# Substitutions in a minibinder against an HTH luxR-type domain-containing protein

The target was an HTH luxR-type domain-containing protein from unclassified Kiritimatiellaceae.

Target sequence: MLDMSRVFIVYSDWAFLKKIEAVISARSDLSLAGVYADEKNLVSALASTPPDLLLIDLDDNEQNRLGWIRQAVVQQPHLVTLVYAKEADDQCVFEAFQSGAYGFLLKEDIPGKLVESLEQVAAGGAPMSAVVARKVIQSFWKSKLYADVDYLSFREREILGLVSRGFTYAEIADEVSISPHTVHSHIKNIYGKLHVNGRKAALKKASLLGLIDTRNIPRTAG

Starting binder sequence: SETFAELFFKAFREAQKEMKEYLAKEKEEKGAGAALELHDSKEFGLEFFNTMLEKMREKIEKRKQ

Co-folded model of the target and the binder:
Amino acid sequence: MLDMSRVFIVYSDWAFLKKIEAVISARSDLSLAGVYADEKNLVSALASTPPDLLLIDLDDNEQNRLGWIRQAVVQQPHLVTLVYAKEADDQCVFEAFQSGAYGFLLKEDIPGKLVESLEQVAAGGAPMSAVVARKVIQSFWKSKLYADVDYLSFREREILGLVSRGFTYAEIADEVSISPHTVHSHIKNIYGKLHVNGRKAALKKASLLGLIDTRNIPRTAG
Amino acid sequence: SETFAELFFKAFREAQKEMKEYLAKEKEEKGAGAALELHDSKEFGLEFFNTMLEKMREKIEKRKQ
């Protein structure tokens, strides 16, 4: 069970800050230990008088504030960070969790969901609404697919597809009108990019990444 | 029984934990500045992504048992 006694708030909007302060002040198990809007004062305070919980508004200076979370994780690895924002943009949600956020709250759901989230964290849970969870999943797969498609060349994706359908190197060479030597070079490059050493491992990883048509390789086959 | 979303979230949380331990080791060995550079790097993002996939695969494999 986490000790939620000391709280830092990083704010963007004065009126909304007061809503969060009201939630904290209404609880005897919480203490507002600091309020910040800039990196220097936050980082200094994290080093000298660290809190148990950081609540951070991403509606202002989002990319910089994601960096503040990453820095806080390095400085204080046991710190629990909850992010709040007006909207749950897919990329923002994913980046917040990747930076080390423990939960993501919508401003429209505060104060009610903030109380629930604090109780879930205290019980060892991970507060995430079904909406936020769906966005994390969607952003993860979108990022994976986009990155993988852009990373493998068109010719490499074509050849990988033929490998997944059981074509031999000679058959692939004939299909795409190149030499078998060139096919071998492409396959070596594909395996290098996937960080695998052979066909079985390549197809398994490619299936998980969504790089090949799974109808020819059942996902339950393992 | 667990939904796909629940399995995904468990894998994601486990990946976060492992990557935090990796950052902690980098900090201990090379200092906070090096750990932050690692955390900001493209290589860390790729390792996080790969760790997440391994955790997902493991959970899918266990579910079949």

All structures and outcomes described here were computational predictions, not laboratory measurements.

## 1. H39->G/F48->S

Binder H39, in helix 2, hydrogen-bonded to the backbone of target R70 and lay against R70, V73 and S99, while F48, in helix 3, grazed target Q98. Predicted binding favored the parent sequence over this mutant. No reliable placement emerged, possibly because glycine removed the histidine's contacts and loosened the helix.

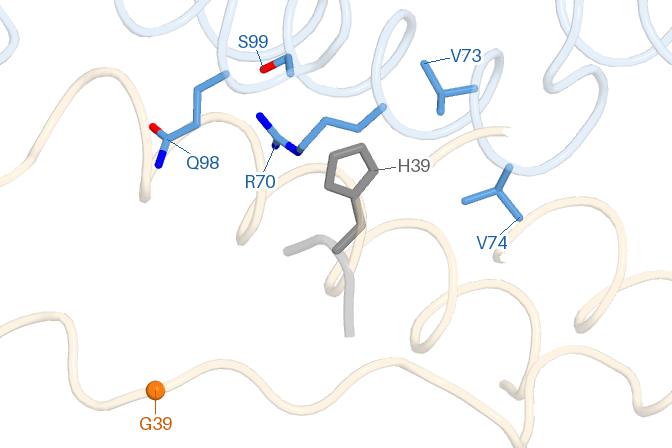
H39->G is overlaid on the earlier pose near target R70, V73 and S99, with the old side chain gray, the new orange and target residues blue. Here and below, any dashes link polar atoms that lie close in one sampled model; the text follows the consensus of the predictions, so the two can differ.

## 2. F8->I/Q16->E/K64->Y

In helix 1, F8 covered target V136, I137 and F140, and Q16 hydrogen-bonded to the backbone of target F97 and A101; binder K64 had no lasting contact. Once these substitutions were introduced, the modelled interaction weakened. The pose became uncertain, perhaps because glutamate cannot donate hydrogen bonds as glutamine does.

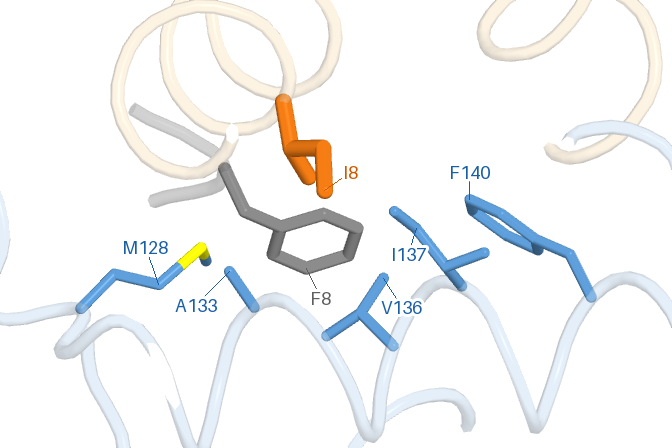
F8->I is shown beside target V136, I137 and F140.

## 3. F44->D

Binder F44, in helix 3, had no persistent target partner. Taken on its own, F44->D appeared to favor predicted binding, and it was retained. The binder shifted, D44 brushed target Q98, and binder H39 lost its hydrogen bond to target R70. These contacts did not explain the gain.

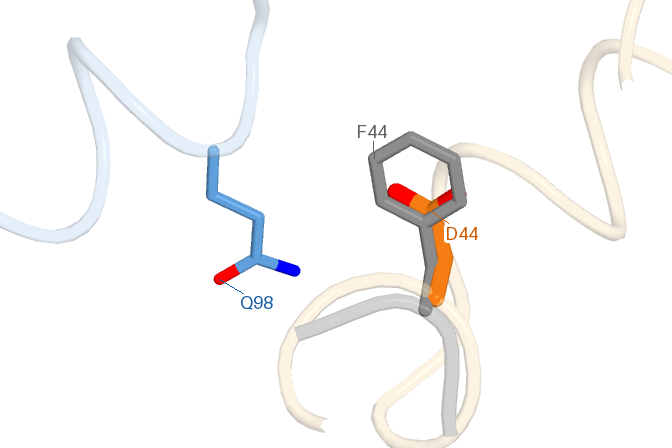
F44->D is shown near target Q98.

## 4. F12->V

Binder F12, in helix 1, rested on target F97. The predicted outcome of F12->V was a large loss of affinity. No dependable pose remained, suggesting that valine was too short to fill the space against F97.

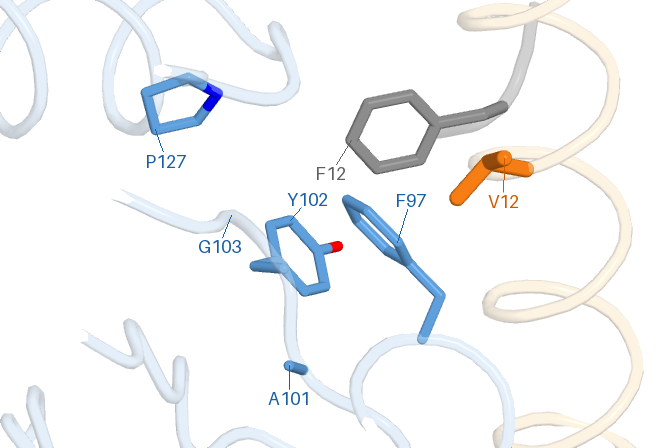
F12->V is shown with target F97, A101 and Y102.

## 5. F9->R

Binder F9 lay against target M128, A133 and V136. Compared with this mutant, the parent sequence held a large predicted advantage. The complex could not be placed with confidence, probably because this nonpolar patch accommodated a charge poorly.

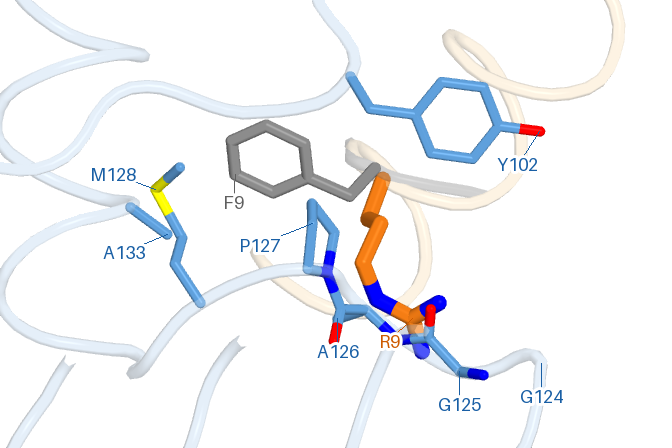
F9->R is overlaid on the earlier pose near target Y102, M128 and A133.

## 6. D40->N/L46->R

Binder D40 formed a salt bridge with target R70, and L46 contacted target L145 and H195. With both substitutions, the computed interaction strengthened, and the pair was kept. In the shifted pose, N40 only grazed R70, R46 brushed target L145 and D148, and the backbone of binder H39 hydrogen-bonded to R70. The salt bridge seemed dispensable, but the source of the gain was unclear.

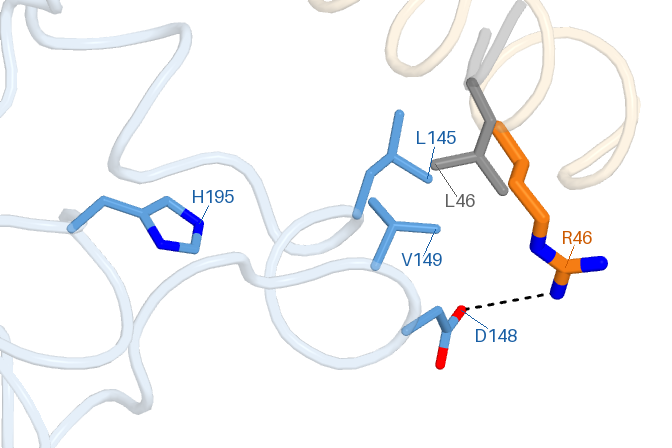
L46->R is shown with target L145, D148 and H195.

## 7. F8->V/F12->I/F49->I

Binder F8 contacted target V136, I137 and F140; F12 contacted F97; and F49 contacted F140, Y146 and V149. Taken together, these substitutions appeared to favor predicted binding strongly, giving a new parent sequence. V8 now met target A133, V136 and I137, I12 spanned F97 and V136, and I49 reached F94. Binder N40 also hydrogen-bonded to target R70. Smaller hydrophobic side chains may have let the helices reseat, although no single substitution could be credited.

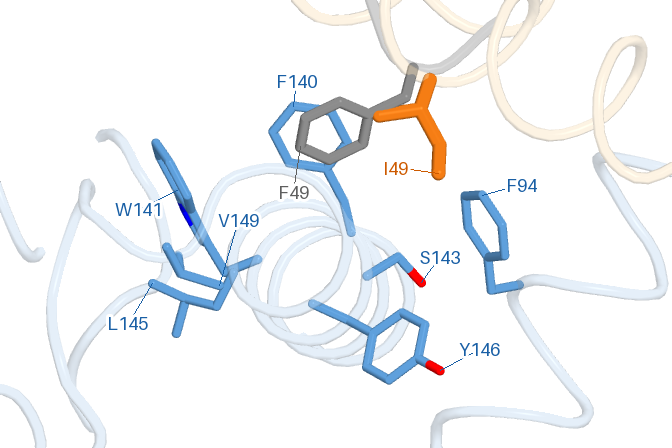
F49->I is shown with target F94, F140, Y146 and V149.

## 8. F9->W/R13->K/L23->I

Binder F9 lay against target Y102 and the G125–M128 stretch, R13 rested on Y102, and L23 grazed target V73. The predicted outcome was a loss of affinity. W9 kept those partners and hydrogen-bonded to the Y102 backbone, but K13 scarcely reached Y102, and I23 only brushed V73 and V74. Losing arginine's flat packing surface may have outweighed the added bond.

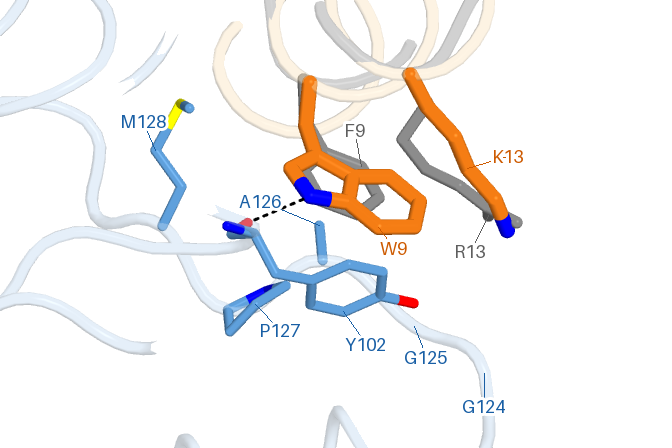
F9->W/R13->K is shown near target Y102 and M128, with the old binder overlaid on the new pose.

## 9. F4->Q/F48->T

Binder F4 contacted target L208 and L209, while F48 covered target F94, F97 and Q98. The parent sequence outperformed this mutant in predicted binding by a wide margin. Neither new residue held a contact, so the loss of hydrophobic packing at one or both sites was a likely cause.

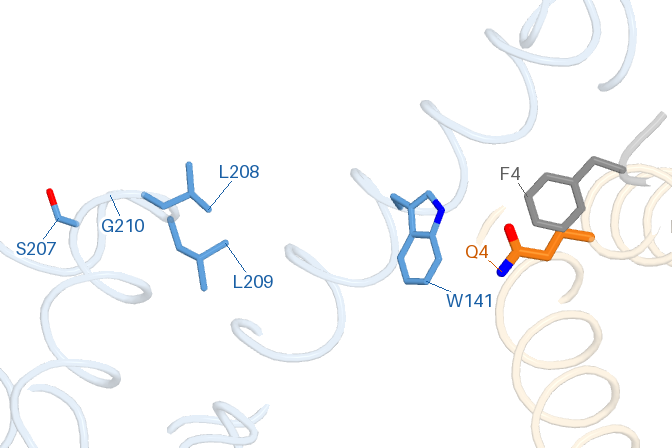
F4->Q is shown near target W141, L208 and L209.

## 10. A35->G/D44->E

Binder A35, in helix 2, sat against target V74, whereas D44 had no stable contact. Once both were replaced, the modelled interaction weakened sharply. No credible pose was found. Glycine may have cost both the V74 contact and helical stability.

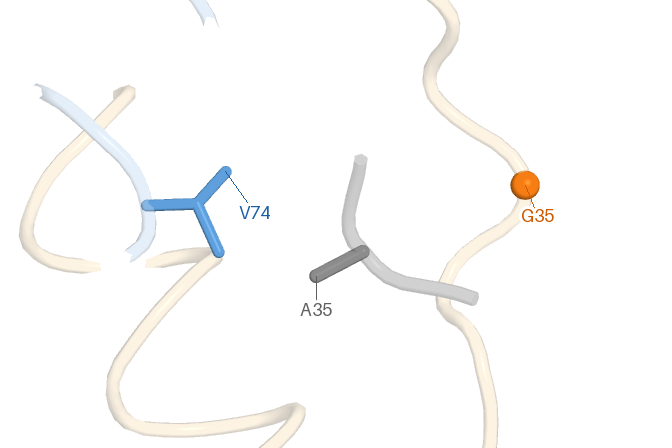
A35->G is overlaid on the earlier pose beside target V74.

## 11. F4->Y

Binder F4 still rested on target L208 and L209. By itself, F4->Y appeared roughly neutral for predicted binding and was not adopted. Y4 merely brushed target I137, and the hydrogen bond to target R70 passed from binder N40 to the H39 backbone. The leucine contacts therefore seemed nonessential.

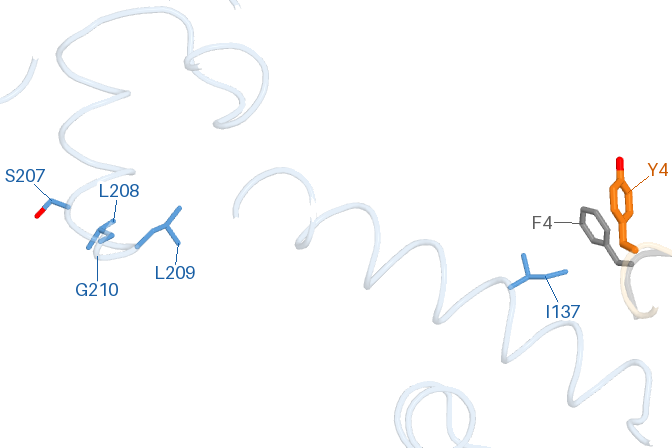
F4->Y is shown with target I137, L208 and L209.

## 12. F4->Y/I12->M/K27->A

Binder F4 contacted target L208 and L209, I12 contacted F97 and V136, and K27 hydrogen-bonded to the V74 backbone. The predicted outcome was a steep loss of affinity. Y4 grazed target I137 and W141, M12 kept both partners, and A27 had none. Binder K20 also lost its hydrogen bond to the target P77 backbone. Because F4->Y alone had been neutral, the other substitutions were likelier causes, particularly the removal of the lysine.

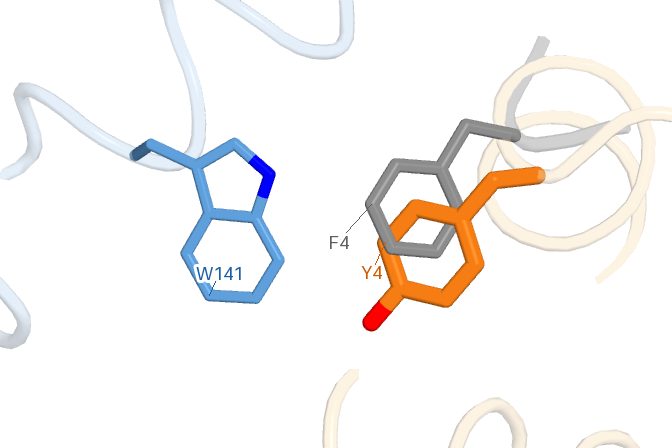
F4->Y is shown near target W141, with the old binder overlaid on the new pose.

## 13. D44->E/F48->P/I49->F

Binder D44 lacked a steady partner, F48 covered target F94, F97 and Q98, and I49 touched F94. In predicted binding, the mutant roughly tied with the parent sequence, which was retained. E44 and P48 made no lasting contact, but F49 took over the F94, F97 and Q98 patch. One aromatic ring had apparently compensated for its neighbor.

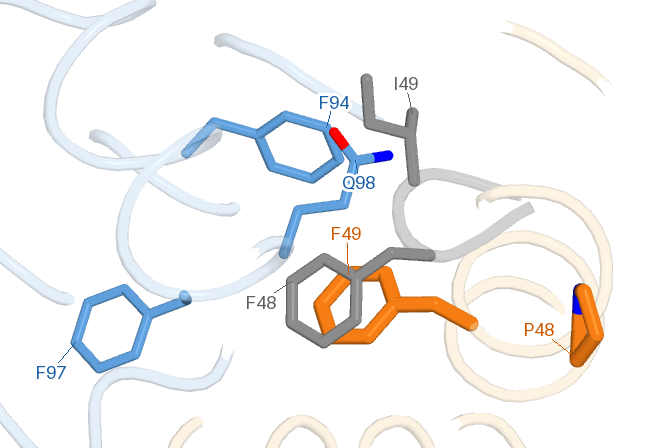
F48->P/I49->F is shown with target F94, F97 and Q98, with the old binder overlaid on the new pose.

## 14. I60->K

Binder I60, in helix 3, only brushed target L209. After this substitution, the computed interaction weakened. K60 found no partner, and in the shifted pose binder V8, F9 and Q16 lost contact with target I137, A126 and G100, respectively, although F4 gained F140 and W141. The effect was probably indirect.

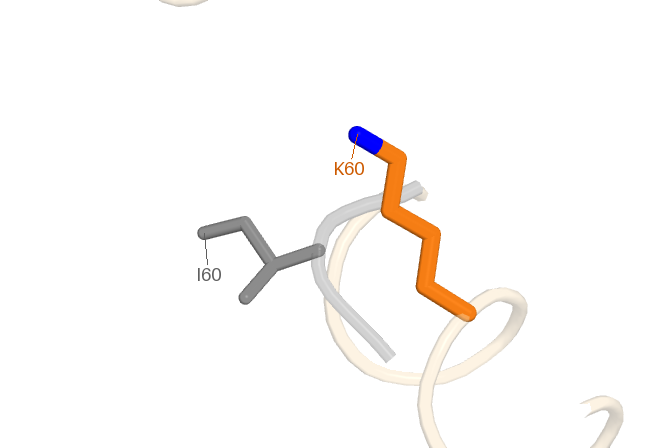
I60->K is shown with the old binder overlaid on the new pose and no target residue close enough to draw.

## 15. F4->Y/V8->F/K55->Y

Binder F4 contacted target L208 and L209, V8 contacted A133, V136 and I137, and K55 had no regular partner. As a set, the substitutions appeared to favor predicted binding and were carried forward. Y4 settled on target I137, the restored F8 covered V136, I137 and F140, and Y55 remained unengaged. Binder F9 gained target F97, A133 and V136. Fuller aromatic coverage of this nonpolar surface plausibly contributed.

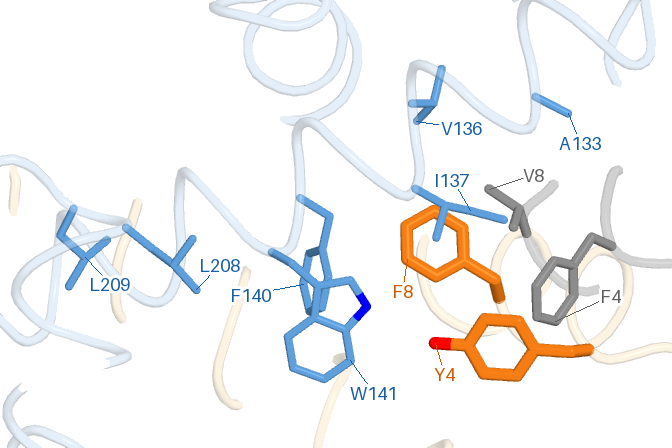
F4->Y/V8->F is shown with target A133, V136, I137 and F140.

## 16. F9->V/N40->R/R46->N

Binder F9 contacted target F97, M128, A133 and V136, N40 grazed R70, and R46 rested on Y151. The predicted outcome was reduced affinity, so the parent sequence stood. V9 retained only M128, R40 brushed R70 and Q71, and N46 lost Y151. Diminished packing was a plausible cause, as was placing a positive charge near R70.

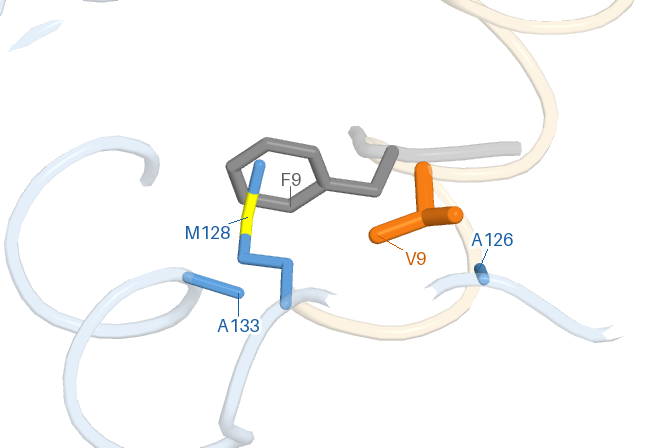
F9->V is shown near target A126, M128 and A133, with the old binder overlaid on the new pose.

## The final design and the target's preferences

Mutant 15 was the best overall, with a confidently modelled interface and far better predicted binding than the starting design. Its net substitutions were F4->Y/F12->I/D40->N/F44->D/L46->R/F49->I/K55->Y.

Final binder sequence: SETYAELFFKAIREAQKEMKEYLAKEKEEKGAGAALELHNSKEDGREFINTMLEYMREKIEKRKQ

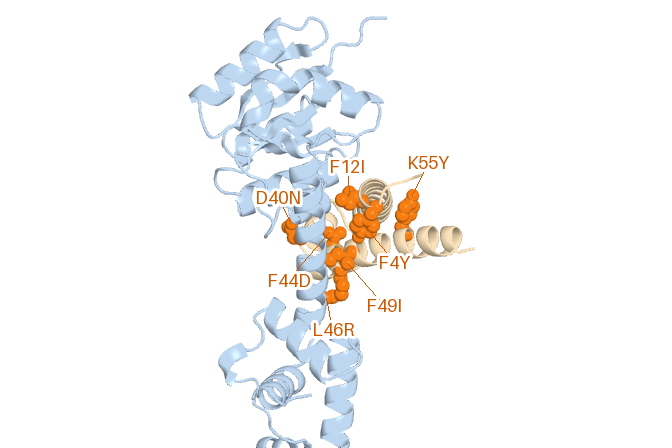
The final complex is shown with the target pale blue, the binder pale orange and side chains differing from the start as orange spheres.

The predictions favored hydrophobic coverage of target F94, F97, M128, V136, I137 and F140. Helix 1 supplied it through aromatic residues at positions 4, 8 and 9 and isoleucine at 12, and helix 3 through F48, I49, M52, L53 and M56. Bulk was not uniformly preferred, since the largest gain came from shrinking several phenylalanines together, but a ring at 48 or 49 appeared useful against target F94 and Q98.

Around this core, the favored design used binder R13, Q16, K20, K27 and H39 to hydrogen-bond to the target backbone, A35 and L36 to pack against target V74 and R70, respectively, and R46 to meet target Y151. Aspartate was preferred to phenylalanine at binder position 44, and a salt bridge to target R70 seemed unnecessary.

The clearest substitutions to avoid, each predicted to be harmful alone, were arginine at 9, valine at 12 and lysine at 60. Glycine in helix 2 and removal of the backbone-binding side chains were also disfavored, though only in combination with other substitutions.